A nanobody against a MOSC domain-containing protein from Prosthecobacter

Target sequence: MPVLEAIYIAPARGQPMQRVERVVAMAGQGLVGDRYAAGLGYYSGRYDCEVTLIEAEVLESVAGEDHLPVLEGQHRRNLVTRGLDLRSLQGQRLKIGEVLLEYHRPRPPCDYLQRITQPGMTKALGRGAGIGMRVICGGLLREGMVINVEETASFTRWLP

Starting nanobody, numbered sequentially along the chain: QVQLAETGGGLVQPGGARTLSCAASESISNFEIMGWYRQAPGKPRELVAEITSLGSTDYGDSLKGRFTISRDNAANTVNLQMNNLAPEDTALYYCNAARYTAGLQKEYWGQGTQVTVSS

This is the structural model for those sequences.
Amino acid sequence: MPVLEAIYIAPARGQPMQRVERVVAMAGQGLVGDRYAAGLGYYSGRYDCEVTLIEAEVLESVAGEDHLPVLEGQHRRNLVTRGLDLRSLQGQRLKIGEVLLEYHRPRPPCDYLQRITQPGMTKALGRGAGIGMRVICGGLLREGMVINVEETASFTRWLP
Amino acid sequence: QVQLAETGGGLVQPGGARTLSCAASESISNFEIMGWYRQAPGKPRELVAEITSLGSTDYGDSLKGRFTISRDNAANTVNLQMNNLAPEDTALYYCNAARYTAGLQKEYWGQGTQVTVSS
């Protein structure tokens, strides 16, 4: 079944991503200790997501087939998933423990990622560079947690 | 530095109950996550329960329902209520705390308290 394989945070833009075994997710903000949550007072047309996700399968392909160093957070995404097709999640939510995430948008590789990594990184990641999500309900995230896919409309007030 | 002290361990009969308490040398409100881990002889350390500063919890597999974690800000403790104890619950129980300092997640561990469920 789909699982949360790894968690990475960085305290500021340009700082290395650090792998952590668990982290607190905060509704409307992101992950405590991460650069997205640290920018809470900065509202913008920057269109940044609260949390970013990437597939472990994509990272393994890039590392093995393109020989790029991506397995230790160089991808600069927060959550590494396994067994889940992230591109199919438009209009859906993920439940991970008590945390509820909602699909926001695709996250193509950005110019910054290319500048701080190796040539070819942007091309190798391609459409597999991940997605951004919003934190709807906060809570604890831990490596190894099962990911449940939920449809947004199924939890409406239609249910008693 | 930060010190965590566990109390409440000891011998207990199968089916019994026990509460473990973890006290910290500073306010428990300074930690984003506090919790309990355990390690039985010859086994890896495993999660028992964790609680965030906002009250969100996570439990080890099959422990939810029998074990309950709580924060007591007035007593400055994090408590683990264990019910229906069985011999497989015999282990050294550790308090754990984590927070973000200077852009890093830091962890702190207690020395542990032994819980032994005798058959």

None of these binders has been made or tested; all structures and effects on binding are predictions.

1. We begin with Ser56Ala in the nanobody's CDR2. The serine packs against target Gly139 and hydrogen-bonds to target Glu98 and the backbone of Leu140. The edit is predicted to be tolerated. Alanine keeps only the Gly139 contact, so those hydrogen bonds seem to add little, perhaps because water can replace them. The starting design remains our template, the best design so far.

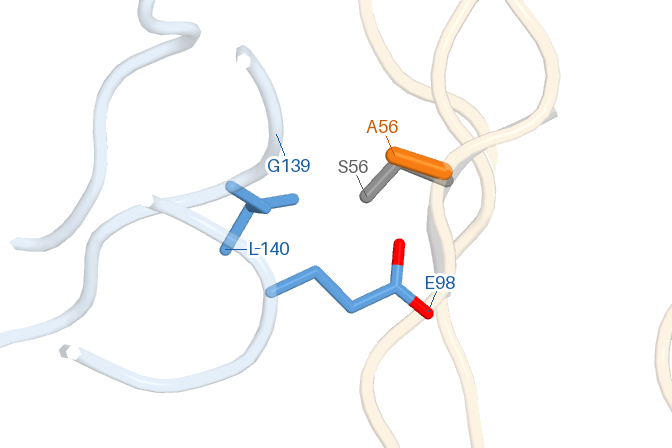
Ser56Ala beside target Glu98, Gly139 and Leu140, with the old side chain gray, the new one orange and target residues blue. Throughout, dashed lines are the polar contacts of just the one model drawn; the text counts only contacts that most of the models share.

2. Asp58Val, also in CDR2, replaces an aspartate that lies against target Leu140 and Met145 and forms a salt bridge with target Arg142. This mutant is predicted to improve binding, and it becomes the template. Valine gives up the salt bridge but keeps both nonpolar contacts. A hydrophobic side chain probably suits that patch better than a carboxylate, and binder Glu50 still supplies a counter-charge for Arg142.

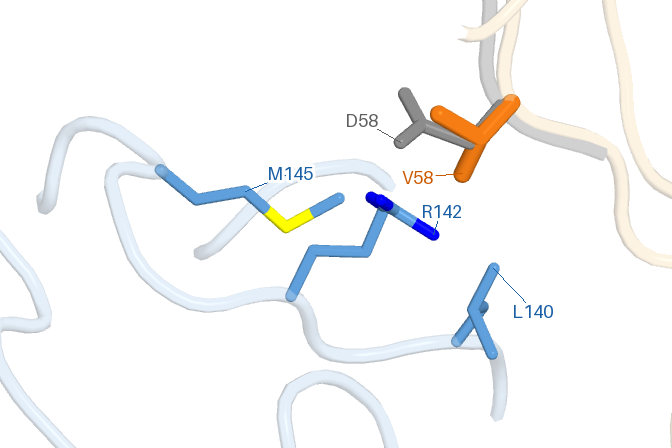
Asp58Val with target Leu140, Arg142 and Met145.

3. In CDR3, Glu107Asp shortens a side chain that forms a salt bridge with target Arg22. The edit is predicted to be advantageous, and we carry it forward. The salt bridge survives, binder Tyr100 gains a hydrogen bond to the backbone of target Val32, and binder Tyr37 loses one to Arg22. Aspartate may hold the same charge pair with less flexibility to give up.

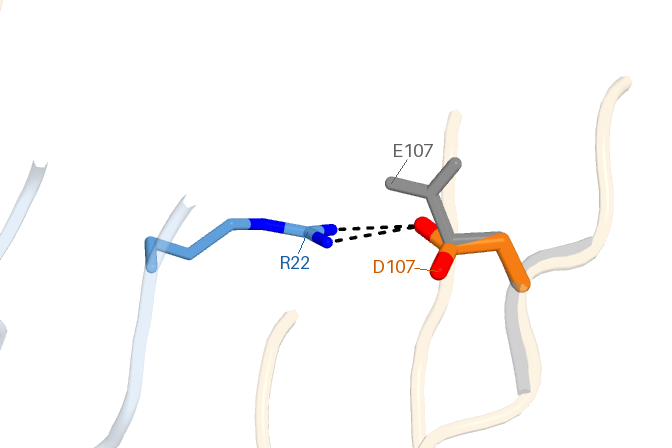
Glu107Asp with target Arg22.

4. Next door, Lys106Thr changes a CDR3 residue with no lasting contact to the target. Predicted binding is essentially unchanged. Threonine makes no steady contact either, which suggests that neither length nor charge matters much here. The template keeps its lysine.

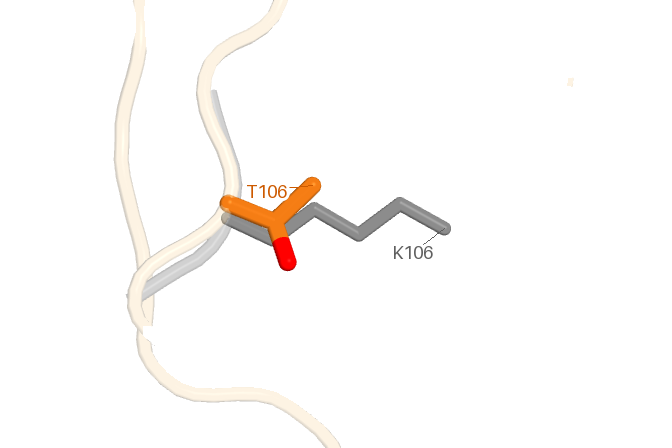
Lys106Thr, with no target residue near enough to be drawn.

5. Now we turn to CDR1 and Ile33Asp. The binder's isoleucine rests on Arg22, Val24 and Leu140, all in strands of the target. The prediction is a severe impairment of binding, so isoleucine stays. The mutant has no reliable pose from which to read contacts. Most likely, a charge against valine and leucine sacrifices hydrophobic packing and is costly to strip of water, even with an arginine nearby.

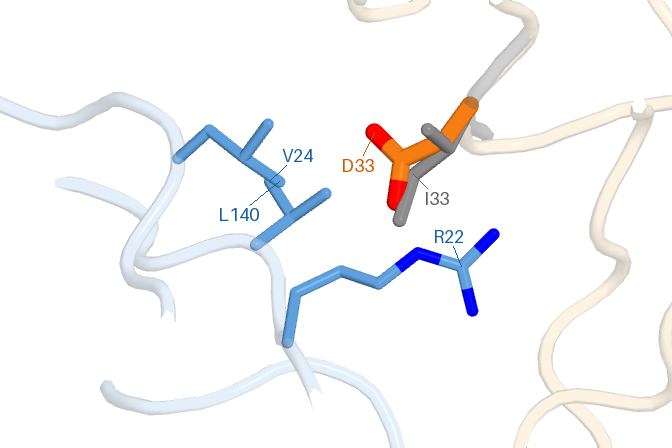
Ile33Asp laid onto the earlier design's pose, with target Arg22, Val24 and Leu140.

6. Gln105Val alters a CDR3 glutamine that packs against target Val20 and hydrogen-bonds to both the backbone and side chain of target Arg22. It is predicted to be tolerated, and the template does not change. Valine retains only the Val20 contact. Meanwhile, binder Tyr100 moves its hydrogen bond from the backbone of target Val32 to that of Arg22 and meets target Val23, which may make up for the loss.

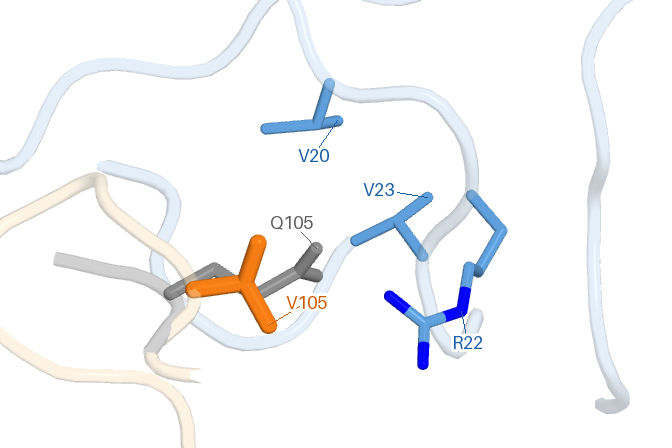
Gln105Val with target Val20, Arg22 and Val23.

7. Glu32Tyr + Ile33Tyr + Gln105Tyr places two tyrosines in CDR1 and one in CDR3. In the template, binder Glu32 touches target Val32, Ile33 covers target Arg22, Val24 and Leu140, and Gln105 engages target Val20 and Arg22. Together the edits are predicted to be highly damaging, and all are set aside. No trustworthy pose emerges. The rings may be too bulky for this surface, and position 33 is a natural suspect, but we cannot assign the blame to one edit.

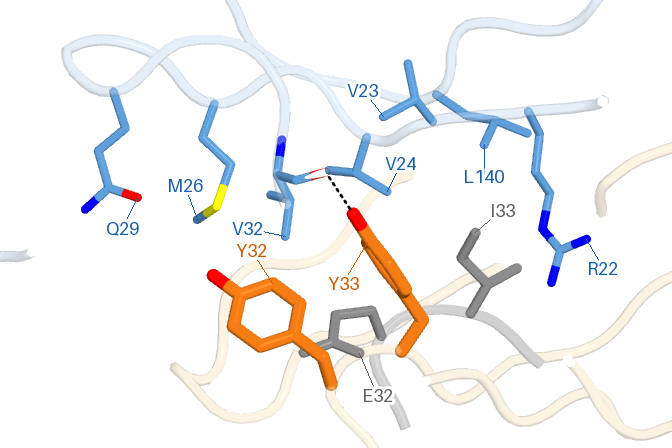
The Ile33Tyr and Glu32Tyr edits with target Arg22, Val23, Val24, Met26, Gln29, Val32 and Leu140.

8. Ile33Arg puts a long, positive side chain in place of the CDR1 isoleucine that contacts target Arg22, Val24 and Leu140. This is predicted to impair binding greatly, and the template stands. Again the binder finds no dependable pose. Repulsion from Arg22 could contribute, but since aspartate fares badly too, the simpler inference is that this site needs a nonpolar side chain.

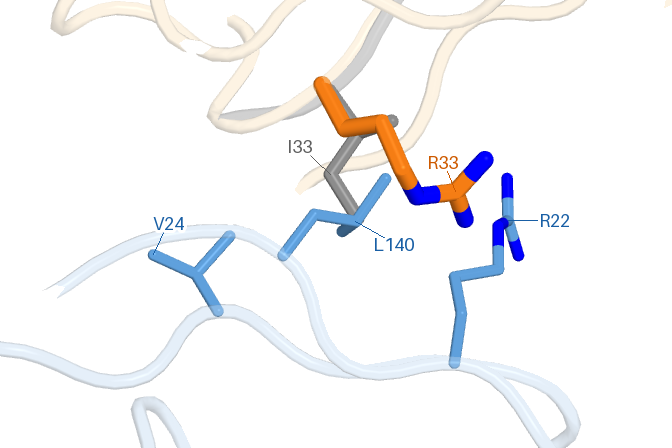
Ile33Arg laid onto the earlier design's pose, with target Arg22, Val24 and Leu140.

9. At the base of CDR3, Asn96Pro replaces an asparagine that hydrogen-bonds to target Arg22. The edit is predicted to be damaging and is dropped. Proline has no steady contact with the target, so Arg22 loses a partner. Proline also lacks a backbone amide hydrogen and could disturb the strand leading into the loop; this mutant cannot separate the two effects.

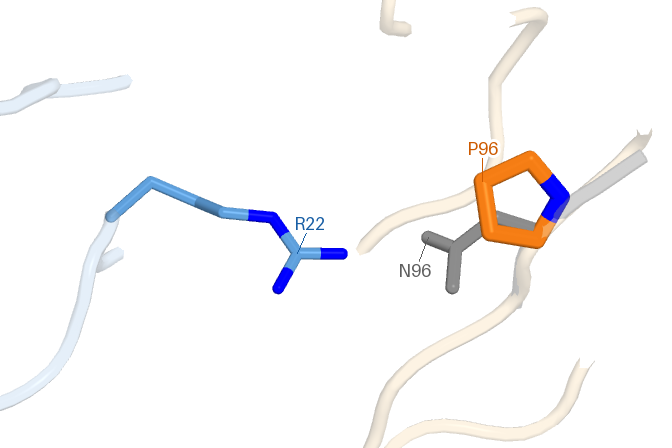
Asn96Pro with target Arg22.

10. Leu104Asn changes a CDR3 leucine that only grazes target Gln18. The effect on binding is predicted to be neutral, so we keep the template. Asparagine forms a hydrogen bond to Gln18, while binder Tyr100 loses its bond to the backbone of target Val32. The two may cancel, or a polar contact at this edge may simply be worth little.

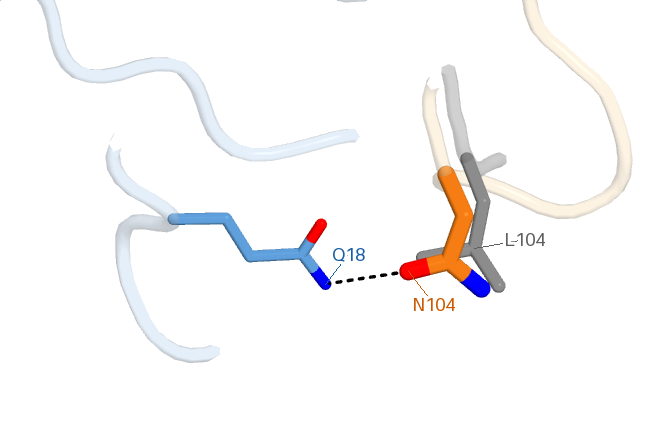
Leu104Asn with target Gln18.

11. Leu54Gly + Ala102Pro + Leu104Lys combines one edit in CDR2 with two in CDR3. Leu54 and Ala102 have no persistent target contacts, and Leu104 just brushes target Gln18. The combination is predicted to be advantageous, and all three edits enter the template. Gly54 remains out of contact, Pro102 packs against target Pro11, and Lys104 lightly touches target Ile9. Binder Tyr100 gives up its contacts with target Ile9 and Gly33 and its hydrogen bond to the Val32 backbone, instead bonding to the Arg22 backbone and packing against Val23. Binder Ser56 gains a hydrogen bond to the backbone of target Leu140. Proline might stiffen CDR3 in a useful shape, but the benefit can be credited only to the set.

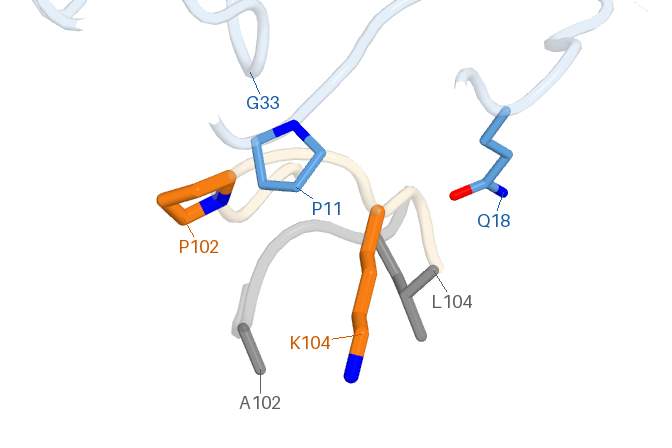
Ala102Pro and Leu104Lys with target Pro11, Gln18 and Gly33, the old binder laid onto the new pose.

12. Gly103Lys adds a side chain to a CDR3 glycine whose backbone hydrogen-bonds to the backbone of target Gly33. A large loss of binding is predicted, and glycine is retained. The lysine's backbone bonds to target Gln18 instead. Binder Pro102 leaves target Pro11, and binder Tyr100 loses its bond to the Arg22 backbone as it returns to target Ile9 and Gly33. Glycine probably allows a turn or a close approach that lysine cannot, so the loop rearranges.

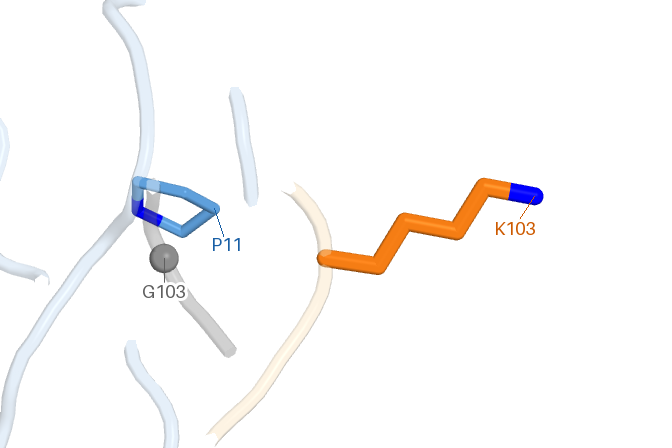
Gly103Lys with target Pro11, the old binder laid onto the new pose.

13. In the same loop, Thr101Asn replaces a threonine that makes only glancing contact with target Gly33. This mutant is predicted to impair binding and is not kept. Asparagine makes no steady contact, and its neighbors lose packing: Pro102 against target Pro11, and Tyr100 against target Val23. So slight a direct contact hardly explains the outcome; the branched threonine may instead help shape the loop.

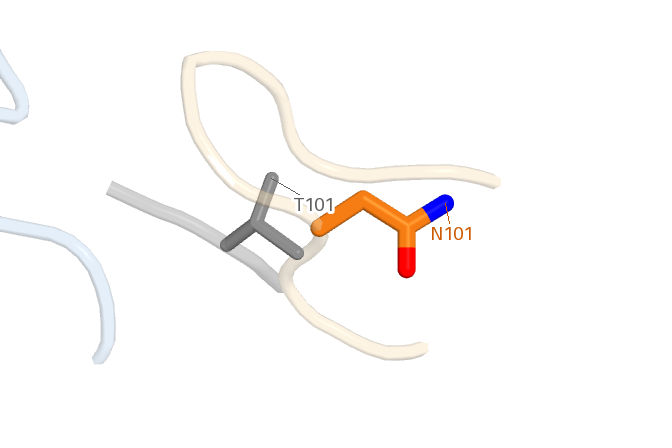
Thr101Asn, with no target residue close enough to be shown.

14. Asp107Asn removes the charge from the CDR3 residue that forms a salt bridge with target Arg22, while keeping nearly the same shape. It is predicted to be damaging, so aspartate stays. Asparagine still hydrogen-bonds to Arg22, and binder Tyr37 and Ile33 pick up contacts with that arginine, apparently without compensating. Both acidic residues tried here form the salt bridge, and the comparison with asparagine suggests that the charge itself matters.

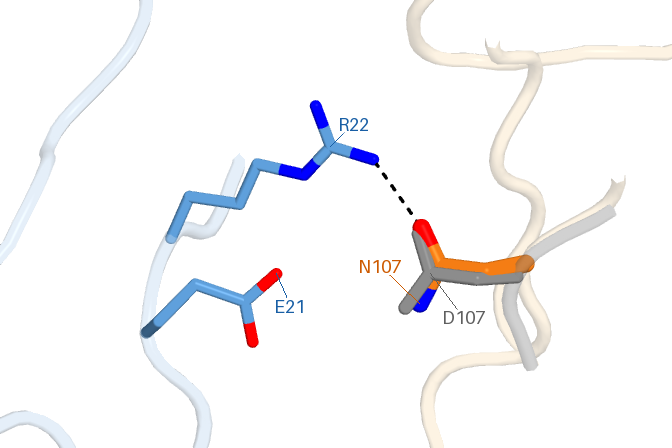
Asp107Asn with target Glu21 and Arg22.

15. Thr52Val swaps a hydroxyl for a methyl group in CDR2, where the threonine sits against target Val24 and Leu140. Binding is predicted to be impaired, and the template is unchanged. Valine keeps both contacts, but binder Ser56 loses its hold on target Gly139 and the Leu140 backbone. Since Ser56Ala is predicted to be tolerated, that lost hydrogen bond is unlikely to be the whole explanation. The threonine hydroxyl may support the shape of CDR2, though the contacts do not establish this.

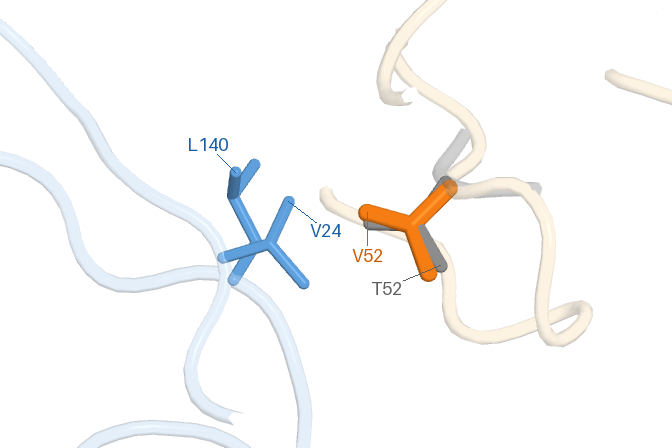
Thr52Val with target Val24 and Leu140.

The best design overall is mutant 11, which carries Leu54Gly + Asp58Val + Ala102Pro + Leu104Lys + Glu107Asp. It is predicted to bind far better than the starting nanobody, with a confidently modelled interface.

Its sequence is: QVQLAETGGGLVQPGGARTLSCAASESISNFEIMGWYRQAPGKPRELVAEITSGGSTVYGDSLKGRFTISRDNAANTVNLQMNNLAPEDTALYYCNAARYTPGKQKDYWGQGTQVTVSS

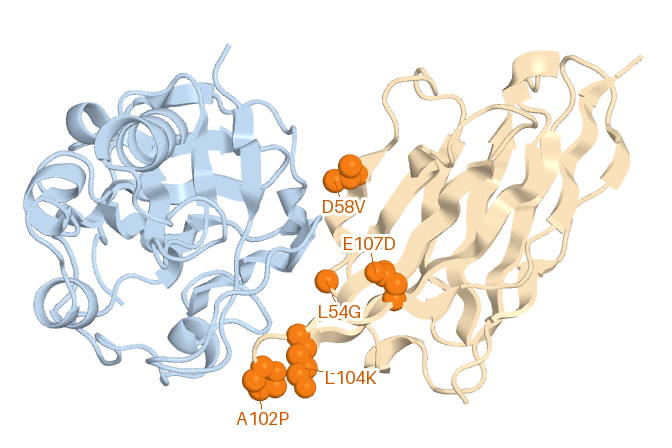
The whole final complex, with the target pale blue, the binder pale orange and the side chains that differ from the start as orange spheres.

So what does this target want? The predictions favor nonpolar cover for its Val24, Leu140 and Met145, supplied by binder Ile33 and Val58, with threonine preferred over valine at binder position 52. Around target Arg22, they favor a short acidic side chain at binder position 107 and a hydrogen-bonding asparagine at 96. Binder Glu50 pairs with both Arg22 and Arg142, and framework Tyr37 and Leu47 also meet Arg142, although no mutant tests these three positions.

In CDR3, the favored arrangement has Tyr100 against target Val23 and Val32 and bonded to the Arg22 backbone, threonine at 101, Pro102 against target Pro11, and glycine at 103 pairing with the backbone of target Gly33. Binder positions 56, 104, 105 and 106 appear more forgiving. The predictions argue against either charge at binder position 33, the three tyrosines together, proline at 96, asparagine at 101 or 107, and a long side chain in place of Gly103.